Biochemist: Which surface of the putative HNH nuclease YajD does this nanobody cover?

The target sequence is MLKSCTYCGRIHDKKYICPQKKEALKKRQVKKKQGVSDFFHSSAKWTRKSKAIRERDHHLCQSCLHGLDGAGIRYTRDGLGVHHIVPISEDYDLRLDDDNLITLCRECHEKAESGSITRAALQAAVEAGR

The starting nanobody is EVQLVESGGGVVQPGGSLRLSCAASGSISSINAMYWYRQAAGIERELIATIIGGSYTWYVDSVKGRFTISRDNSENTMYLQMNSLRAEDTGLYYCAAMIRVKGEIGLYWGQGTLVTVSS

Co-folded model of the target and the binder:
Amino acid sequence: MLKSCTYCGRIHDKKYICPQKKEALKKRQVKKKQGVSDFFHSSAKWTRKSKAIRERDHHLCQSCLHGLDGAGIRYTRDGLGVHHIVPISEDYDLRLDDDNLITLCRECHEKAESGSITRAALQAAVEAGR
Amino acid sequence: EVQLVESGGGVVQPGGSLRLSCAASGSISSINAMYWYRQAAGIERELIATIIGGSYTWYVDSVKGRFTISRDNSENTMYLQMNSLRAEDTGLYYCAAMIRVKGEIGLYWGQGTLVTVSS
Repeated sequence: MLKSCTYCGRIHDKKYICPQKKEALKKRQVKKKQGVSDFFHSSAKWTRKSKAIRERDHHLCQSCLHGLDGAGIRYTRDGLGVHHIVPISEDYDLRLDDDNLITLCRECHEKAESGSITRAALQAAVEAGR
Repeated sequence: EVQLVESGGGVVQPGGSLRLSCAASGSISSINAMYWYRQAAGIERELIATIIGGSYTWYVDSVKGRFTISRDNSENTMYLQMNSLRAEDTGLYYCAAMIRVKGEIGLYWGQGTLVTVSS
């Protein structure tokens, strides 16, 4: 059955998934995963866990403390947040695991997200602190 | 290859002292941090002292005031001075270090040195 497609504007079979529809469905899935992450980060369990991790990490960016980004050892106390080494969207079961959580400043958090600071380096810093 | 070698373990009476050494060797770009761990029989390995760079130090409460970690600025060697030793300090002591090799940073471990505190 042919019908007008709301994604690409062309007429094609209703069972055919055009590239524009495929991209829209992919973006919808990404938004759904981000929504789960946002809900978790507002939870009371996360608030308590993130406070405990910052205390474990002595209220210092662990990447700066260990020089993980190659920019030298430094003591960064401002702009701290708790980073998931393996993101919630990849493995939800690790969301509260102490070994998957590390305190980072904003700059190093961005470097961890981009992969400039590797997961292996972050895991080594957590292991060293235990 | 990078190696960490501990030395200085032995048998000592309660109240006694020991000084442990950890020497790092190999193709090392930098040693960013060094650590002492201990492991008593049947217990998981525990971090007891940390030195980062040459000046930041941390100690677990059970050894604070009795143990001193230090590092020679010109050498790839750190030390653990252990005073007022107690029976519960008995265990296998490991050094570890956060080492950069050719731009990659990672955690390296020694083989351990045994400390026995016995009357």

Structural biologist: It covers two neighbouring stretches of helix and loop, mainly target Leu65 to Tyr75 and the C-terminal end through Arg130. They offer small and hydrophobic side chains, a histidine and exposed backbone. Numbering runs sequentially along each chain, without an antibody scheme. All the structures and outcomes here are computed predictions, and none has been tested experimentally.

Biochemist: What does Ala33→Asn do in the binder's CDR1?

Structural biologist: The mutant scores below the starting design. Alanine only grazes target His66, and with asparagine the nanobody has no reliable placement, so the contacts don't explain the drop. The change is not kept.

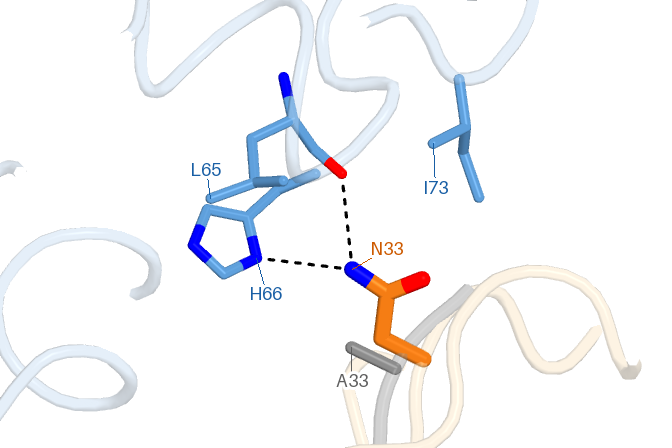
Ala33→Asn, with the old side chain in gray, the new one in orange and target Leu65, His66 and Ile73 in blue. Dashes in these pictures mark polar contacts in a single prediction; the text follows the consensus of the predictions, so the two can differ.

Biochemist: And Gly54→Asp, in CDR2?

Structural biologist: Computed binding goes up, making this the best design so far. Neither residue keeps a steady contact with the target. Aspartate adds negative charge and restricts the backbone, so an electrostatic or loop-shaping effect is possible, but that is inference.

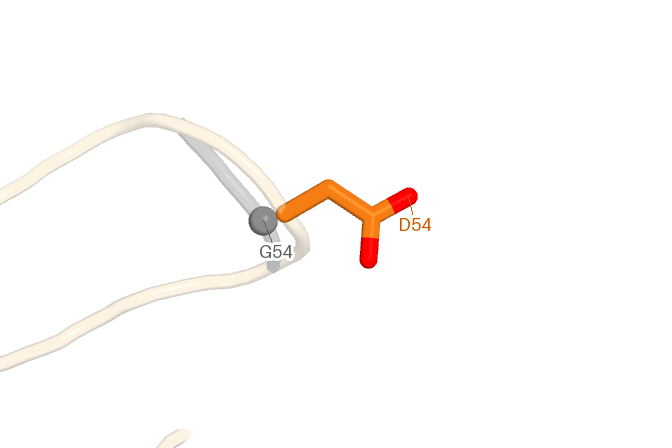
Gly54→Asp, with no target residue near enough to be drawn.

Biochemist: With Asp54 in place, how does Tyr35→Thr in CDR1 fare?

Structural biologist: It is predicted to bind far more weakly. Tyr35 hydrogen-bonds to target His66 and rests against target Ala128, bridging the two stretches of the site. Threonine is probably too short to reach either, though the mutant's position is uncertain. Tyrosine stays.

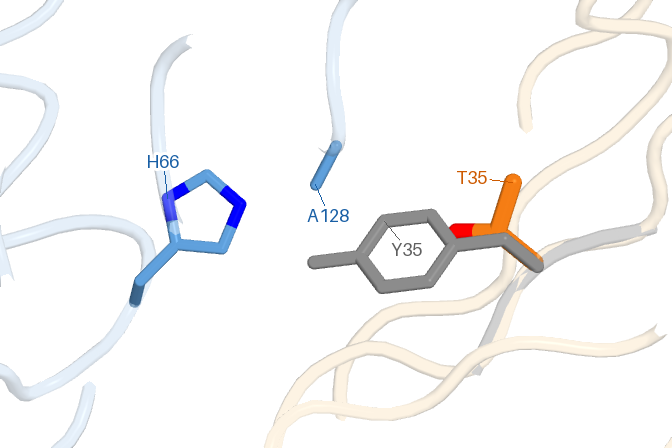
Tyr35→Thr laid onto the earlier design's pose, beside target His66 and Ala128.

Biochemist: What about Gly106→Met in CDR3?

Structural biologist: The calculation strongly disfavors it, so glycine remains. Gly106 brushes target Ala124, whereas methionine brushes target Tyr75, on the other stretch. That suggests the nanobody shifts, perhaps because its original placement leaves no room for a large side chain here.

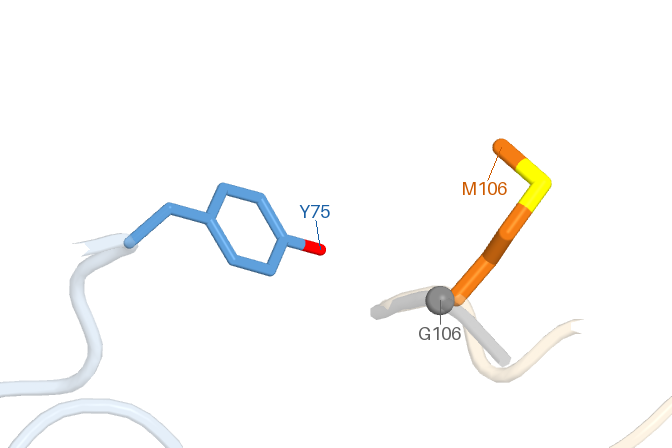
Gly106→Met near target Tyr75, with the old binder laid onto the new pose.

Biochemist: Suppose CDR1 and CDR3 change together, with Tyr35→Ala + Arg100→Gly?

Structural biologist: That mutant scores far below the best design so far. It gives up the tyrosine bridge and the side chain of Arg100, which hydrogen-bonds to the backbone of target Gly67 and Leu68. Arginine suits such a loop because it can donate to several exposed carbonyls at once. No dependable arrangement emerges, and the two losses can't be weighed separately.

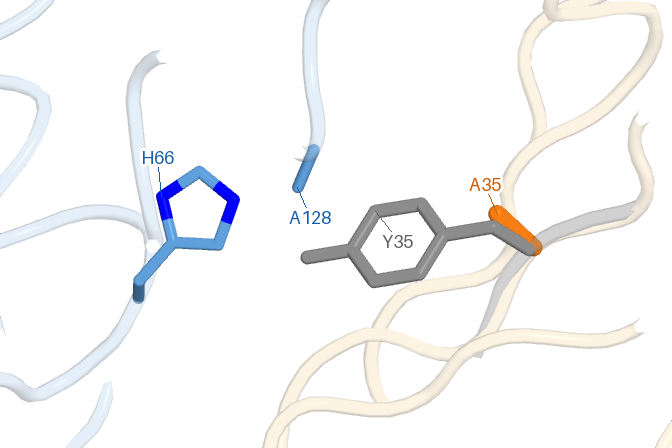
Tyr35→Ala overlaid on the earlier design's pose, with target His66 and Ala128.

Biochemist: How about Tyr35→Leu + Ile52→Thr, in CDR1 and CDR2?

Structural biologist: Computed binding goes down sharply. Leucine cannot make tyrosine's hydrogen bond to target His66. Ile52 lies against target Leu65 and Ile73, a hydrophobic patch that a smaller, polar threonine would probably cover less well. Either change could be responsible, and the mutant's geometry is unresolved. Neither is kept.

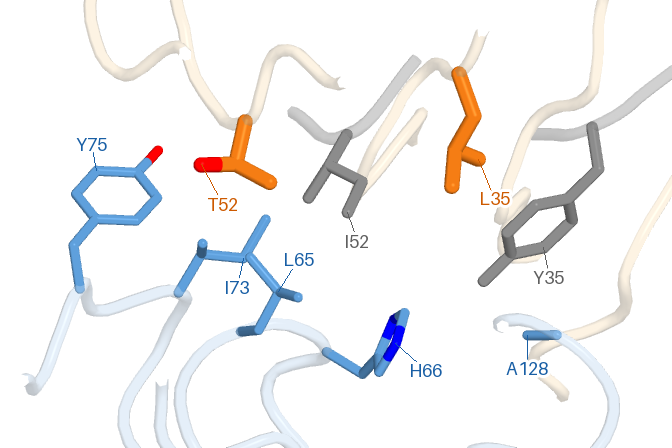
Tyr35→Leu + Ile52→Thr among target Leu65, His66, Ile73, Tyr75 and Ala128.

Biochemist: What comes of Tyr56→Met + Leu107→Ala, in CDR2 and CDR3?

Structural biologist: The pair is predicted to destabilize the complex greatly and is set aside. Tyr56 leans on target Tyr75, while Leu107 covers target Ala124, Glu127 and Ala128. Alanine would likely leave that shallow surface bare, and methionine lacks tyrosine's flat ring. With both changed and no trustworthy placement, neither can be singled out.

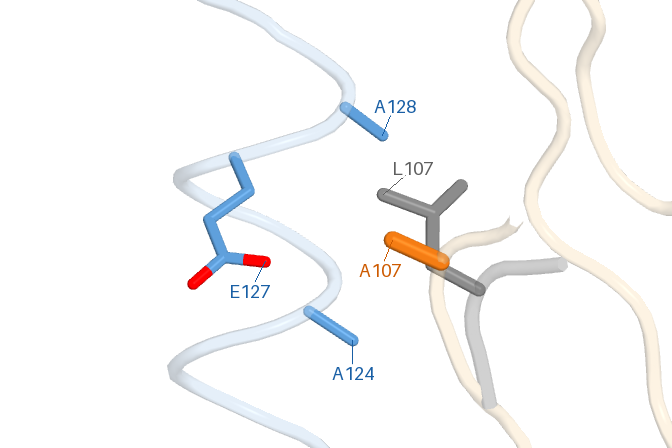
Leu107→Ala beside target Ala124, Glu127 and Ala128.

Biochemist: What happens with Arg100→Lys alone, in CDR3?

Structural biologist: It scores far below the best design so far. Arginine's hydrogen bonds to the backbone of target Gly67 and Leu68 have no clear replacement, since the mutant can't be placed with confidence. Lysine keeps the positive charge, so the shape and reach of arginine's flat guanidinium group seem to be what count. Arg100 stays.

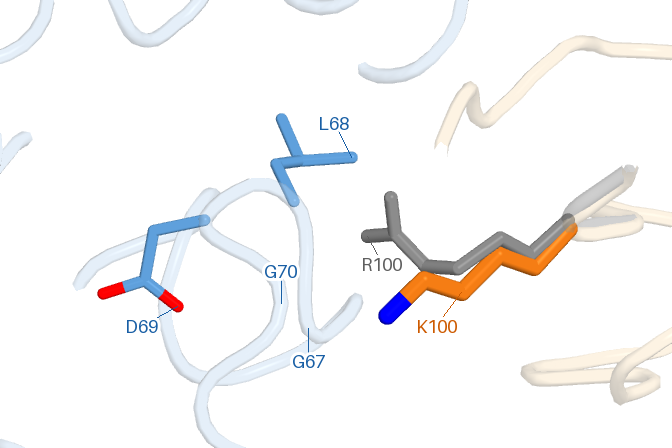
Arg100→Lys laid onto the earlier design's pose, next to target Gly67, Leu68, Asp69 and Gly70.

Biochemist: And Ile105→Leu, in the same loop?

Structural biologist: This mutant is predicted to bind much more weakly, and isoleucine is retained. Ile105 nestles against target Leu68, while the leucine version finds no well-defined fit. The two side chains match in size and differ in branching, so shape or backbone preference may matter, but the contacts don't account for so large a drop.

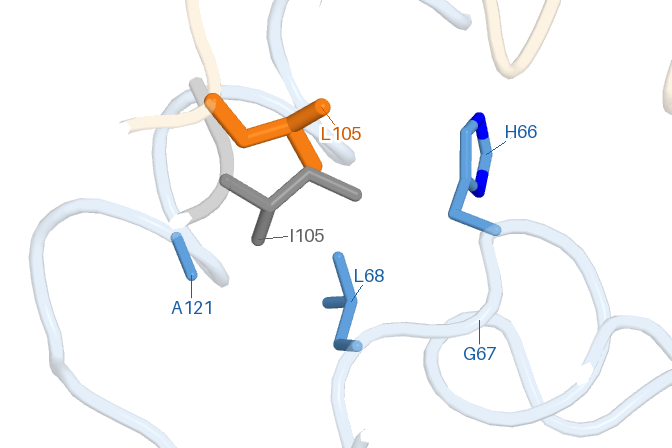
Ile105→Leu with target His66, Gly67, Leu68 and Ala121.

Biochemist: Back in CDR1, what does Tyr35→Lys give?

Structural biologist: Computed binding is essentially unchanged. The hydrogen bond to target His66 goes, but lysine still lies along target Ala128 and now hydrogen-bonds to its backbone. The binder's framework Tyr37 also gains contact with target Arg130, and its CDR3 Met98 with target His66 and Ala128. These gains plausibly offset the loss, so an aromatic ring is not the only option here. With no clear advantage for lysine, Tyr35 stays.

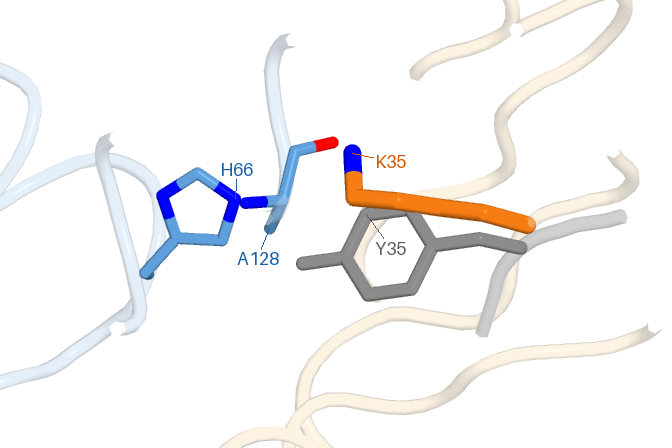
Tyr35→Lys beside target His66 and Ala128.

Biochemist: How does Tyr35→Val + Arg100→Gly compare?

Structural biologist: It is heavily disfavored by the calculation and is dropped. Valine is short and cannot replace the hydrogen bond to target His66, and glycine has no side chain to reach target Gly67 and Leu68. Losing both attachments is a reasonable explanation, although there is no reliable mutant structure to support it.

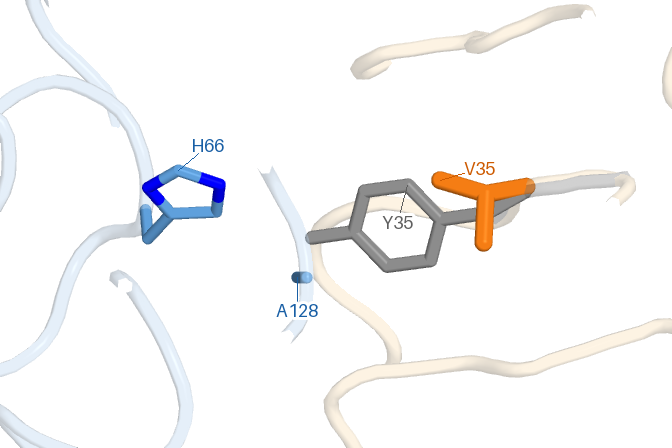
Tyr35→Val superimposed on the earlier design's pose, with target His66 and Ala128.

Biochemist: What about Ser55→Asp + Lys102→Arg, in CDR2 and CDR3?

Structural biologist: The mutant is predicted to bind more tightly, and both changes join the best design so far. Ser55 has no lasting target contact, whereas Asp55 hydrogen-bonds to target Tyr75, whose hydroxyl is a natural partner for a carboxylate. Binder position 102 makes no steady contact with either side chain. That points toward the aspartate, but this pair alone can't establish it.

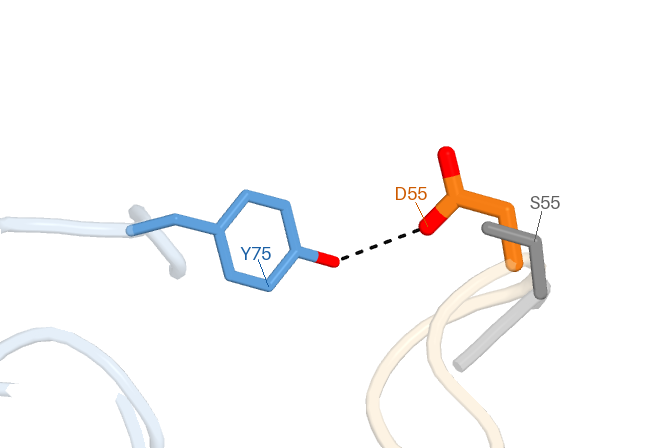
Ser55→Asp beside target Tyr75.

Biochemist: On that background, what does Ala33→Asn do in CDR1?

Structural biologist: This time it is predicted to stabilize the complex, and it is carried forward. Where alanine only grazes target His66, asparagine hydrogen-bonds to that histidine and to the backbone of target Leu65, as suits an amide that can both donate and accept.

Its neighbours adjust too. Binder Tyr35 gains contact with target Gly129, and Tyr37 moves its hydrogen bond from the backbone of target Ala128 to that of Gly129. Binder Ile52 leaves target His66 and Ile73 for Tyr75. The same change scores below alanine in the starting design, so its value depends on the intervening changes, which may settle the nanobody where the amide can reach its partners.

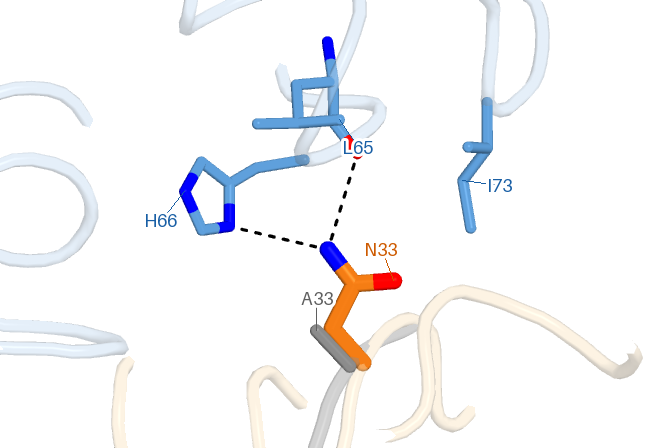
Ala33→Asn with target Leu65, His66 and Ile73.

Biochemist: What if CDR3 gets its original residue back, with Arg102→Lys?

Structural biologist: The mutant scores about level with the best design so far. Neither residue holds a contact with the target. This supports Asp55 as the source of the earlier pair's gain, although Asn33 is now present as well. Arg102 is left in place.

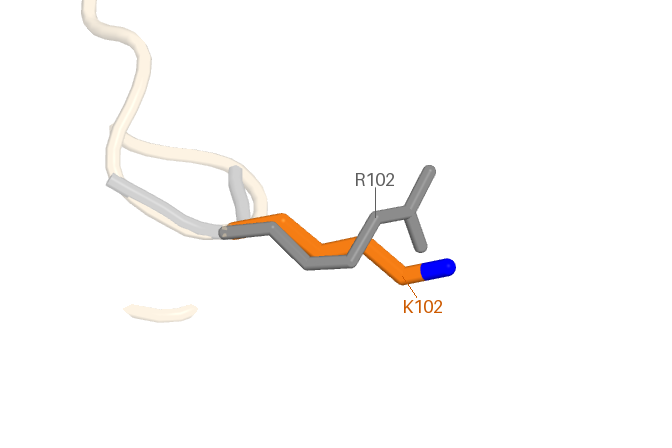
Arg102→Lys, with no target residue close enough to be shown.

Biochemist: And Asn32→Gln in CDR1?

Structural biologist: Computed binding goes down a long way. Asn32 hydrogen-bonds to the backbone of target His66 and sits against target Ile73. Glutamine carries the same amide one carbon farther out, which may spoil that close fit, though the mutant's placement is too doubtful to tell. Asparagine stays.

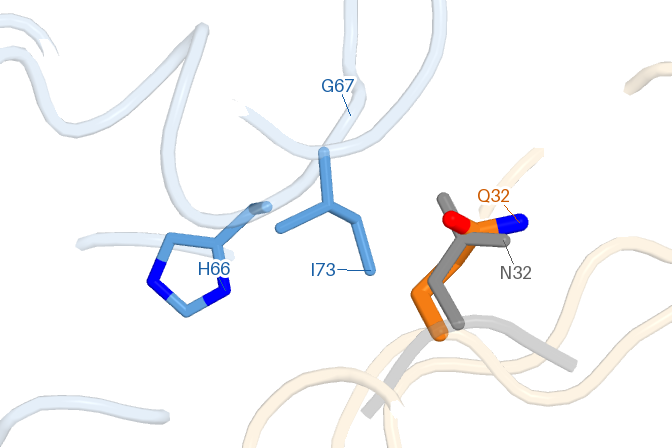
Asn32→Gln near target His66, Gly67 and Ile73.

Biochemist: How does Gly106→Leu in CDR3 come out?

Structural biologist: It scores far below the best design so far and is not adopted. Glycine's light touch on target Ala124 disappears, and leucine makes no consistent contact in return. Together with the methionine result, this suggests that the loop needs either the space glycine leaves or the backbone angles it allows.

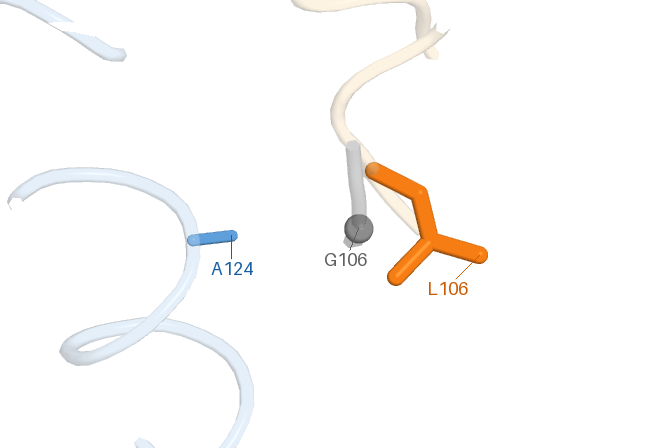
Gly106→Leu beside target Ala124.

Biochemist: What does Tyr35→Arg do in CDR1?

Structural biologist: It is predicted to destabilize the complex severely, so tyrosine remains. Tyr35 here hydrogen-bonds to target His66 and lies over target Ala128 and Gly129, while the arginine mutant has no convincing placement. Since lysine is tolerated in an earlier background, length and positive charge alone don't seem sufficient. The broader guanidinium may fit poorly, or Asn33 may have altered the available space.

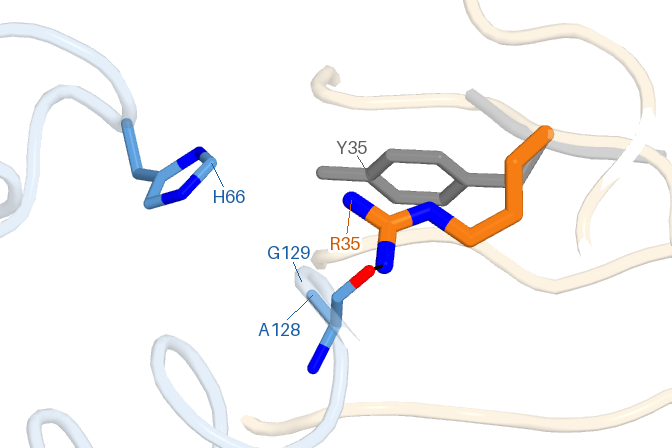
Tyr35→Arg with target His66, Ala128 and Gly129.

Biochemist: And Asn32→Gly + Asn33→Tyr, in that same loop?

Structural biologist: The calculation strongly disfavors the pair, and neither change is kept. It removes both amides that hydrogen-bond to target Leu65 and His66, along with the side chain resting on target Ile73. Glycine may loosen the loop and tyrosine may crowd it, but the mutant's arrangement is uncertain and the effects can't be separated.

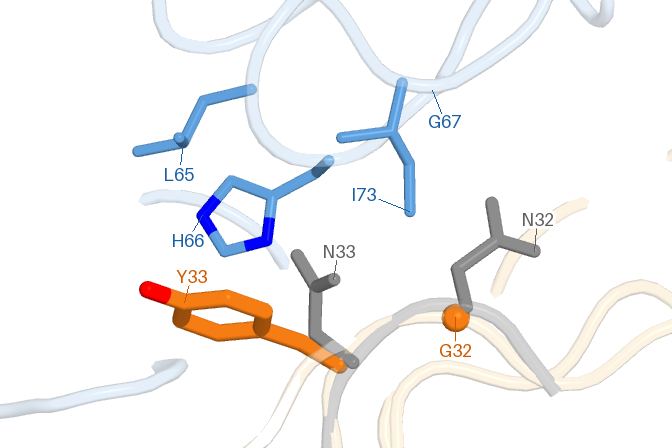
Asn32→Gly + Asn33→Tyr laid onto the earlier design's pose, with target Leu65, His66, Gly67 and Ile73.

Biochemist: Which design is best overall?

Structural biologist: The one carrying Ala33→Asn + Gly54→Asp + Ser55→Asp + Lys102→Arg. It is predicted to bind far more tightly than the starting nanobody, and its interface is modelled with confidence.

Its sequence is EVQLVESGGGVVQPGGSLRLSCAASGSISSINNMYWYRQAAGIERELIATIIGDDYTWYVDSVKGRFTISRDNSENTMYLQMNSLRAEDTGLYYCAAMIRVRGEIGLYWGQGTLVTVSS

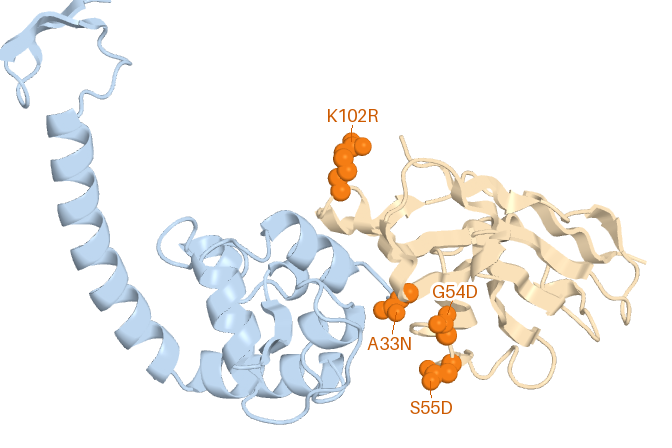
The whole final complex, with the target in pale blue, the binder in pale orange and the side chains that differ from the start as orange spheres.

Biochemist: So what does this target want from a binder?

Structural biologist: The predictions favor well-placed hydrogen bonds to its His66 and its exposed backbone. Binder Asn32 and Asn33 supply short amides around target Leu65 and His66, Arg100 reaches the backbone of target Gly67 and Leu68, and Tyr37 meets that of target Gly129. Binder Tyr35 links the histidine to the target's tail, with lysine the only tried replacement that keeps level.

Around these, the modelled interface uses hydrophobic side chains: Ile52 on target Leu65 and Tyr75, Ile105 on target Leu68, Met98 and Leu107 over target Ala124 and Ala128, and framework Leu47 on target Gly129. Aspartate is favored at binder position 54 and probably at 55, although neither shows a steady contact in the final complex, and position 102 takes lysine or arginine alike.

The calculation disfavors short side chains or arginine at binder position 35, bulk at 106, and even the conservative Asn32→Gln, Arg100→Lys and Ile105→Leu. It favors Asn33 only once the other retained changes are present, so that residue is best used in their company.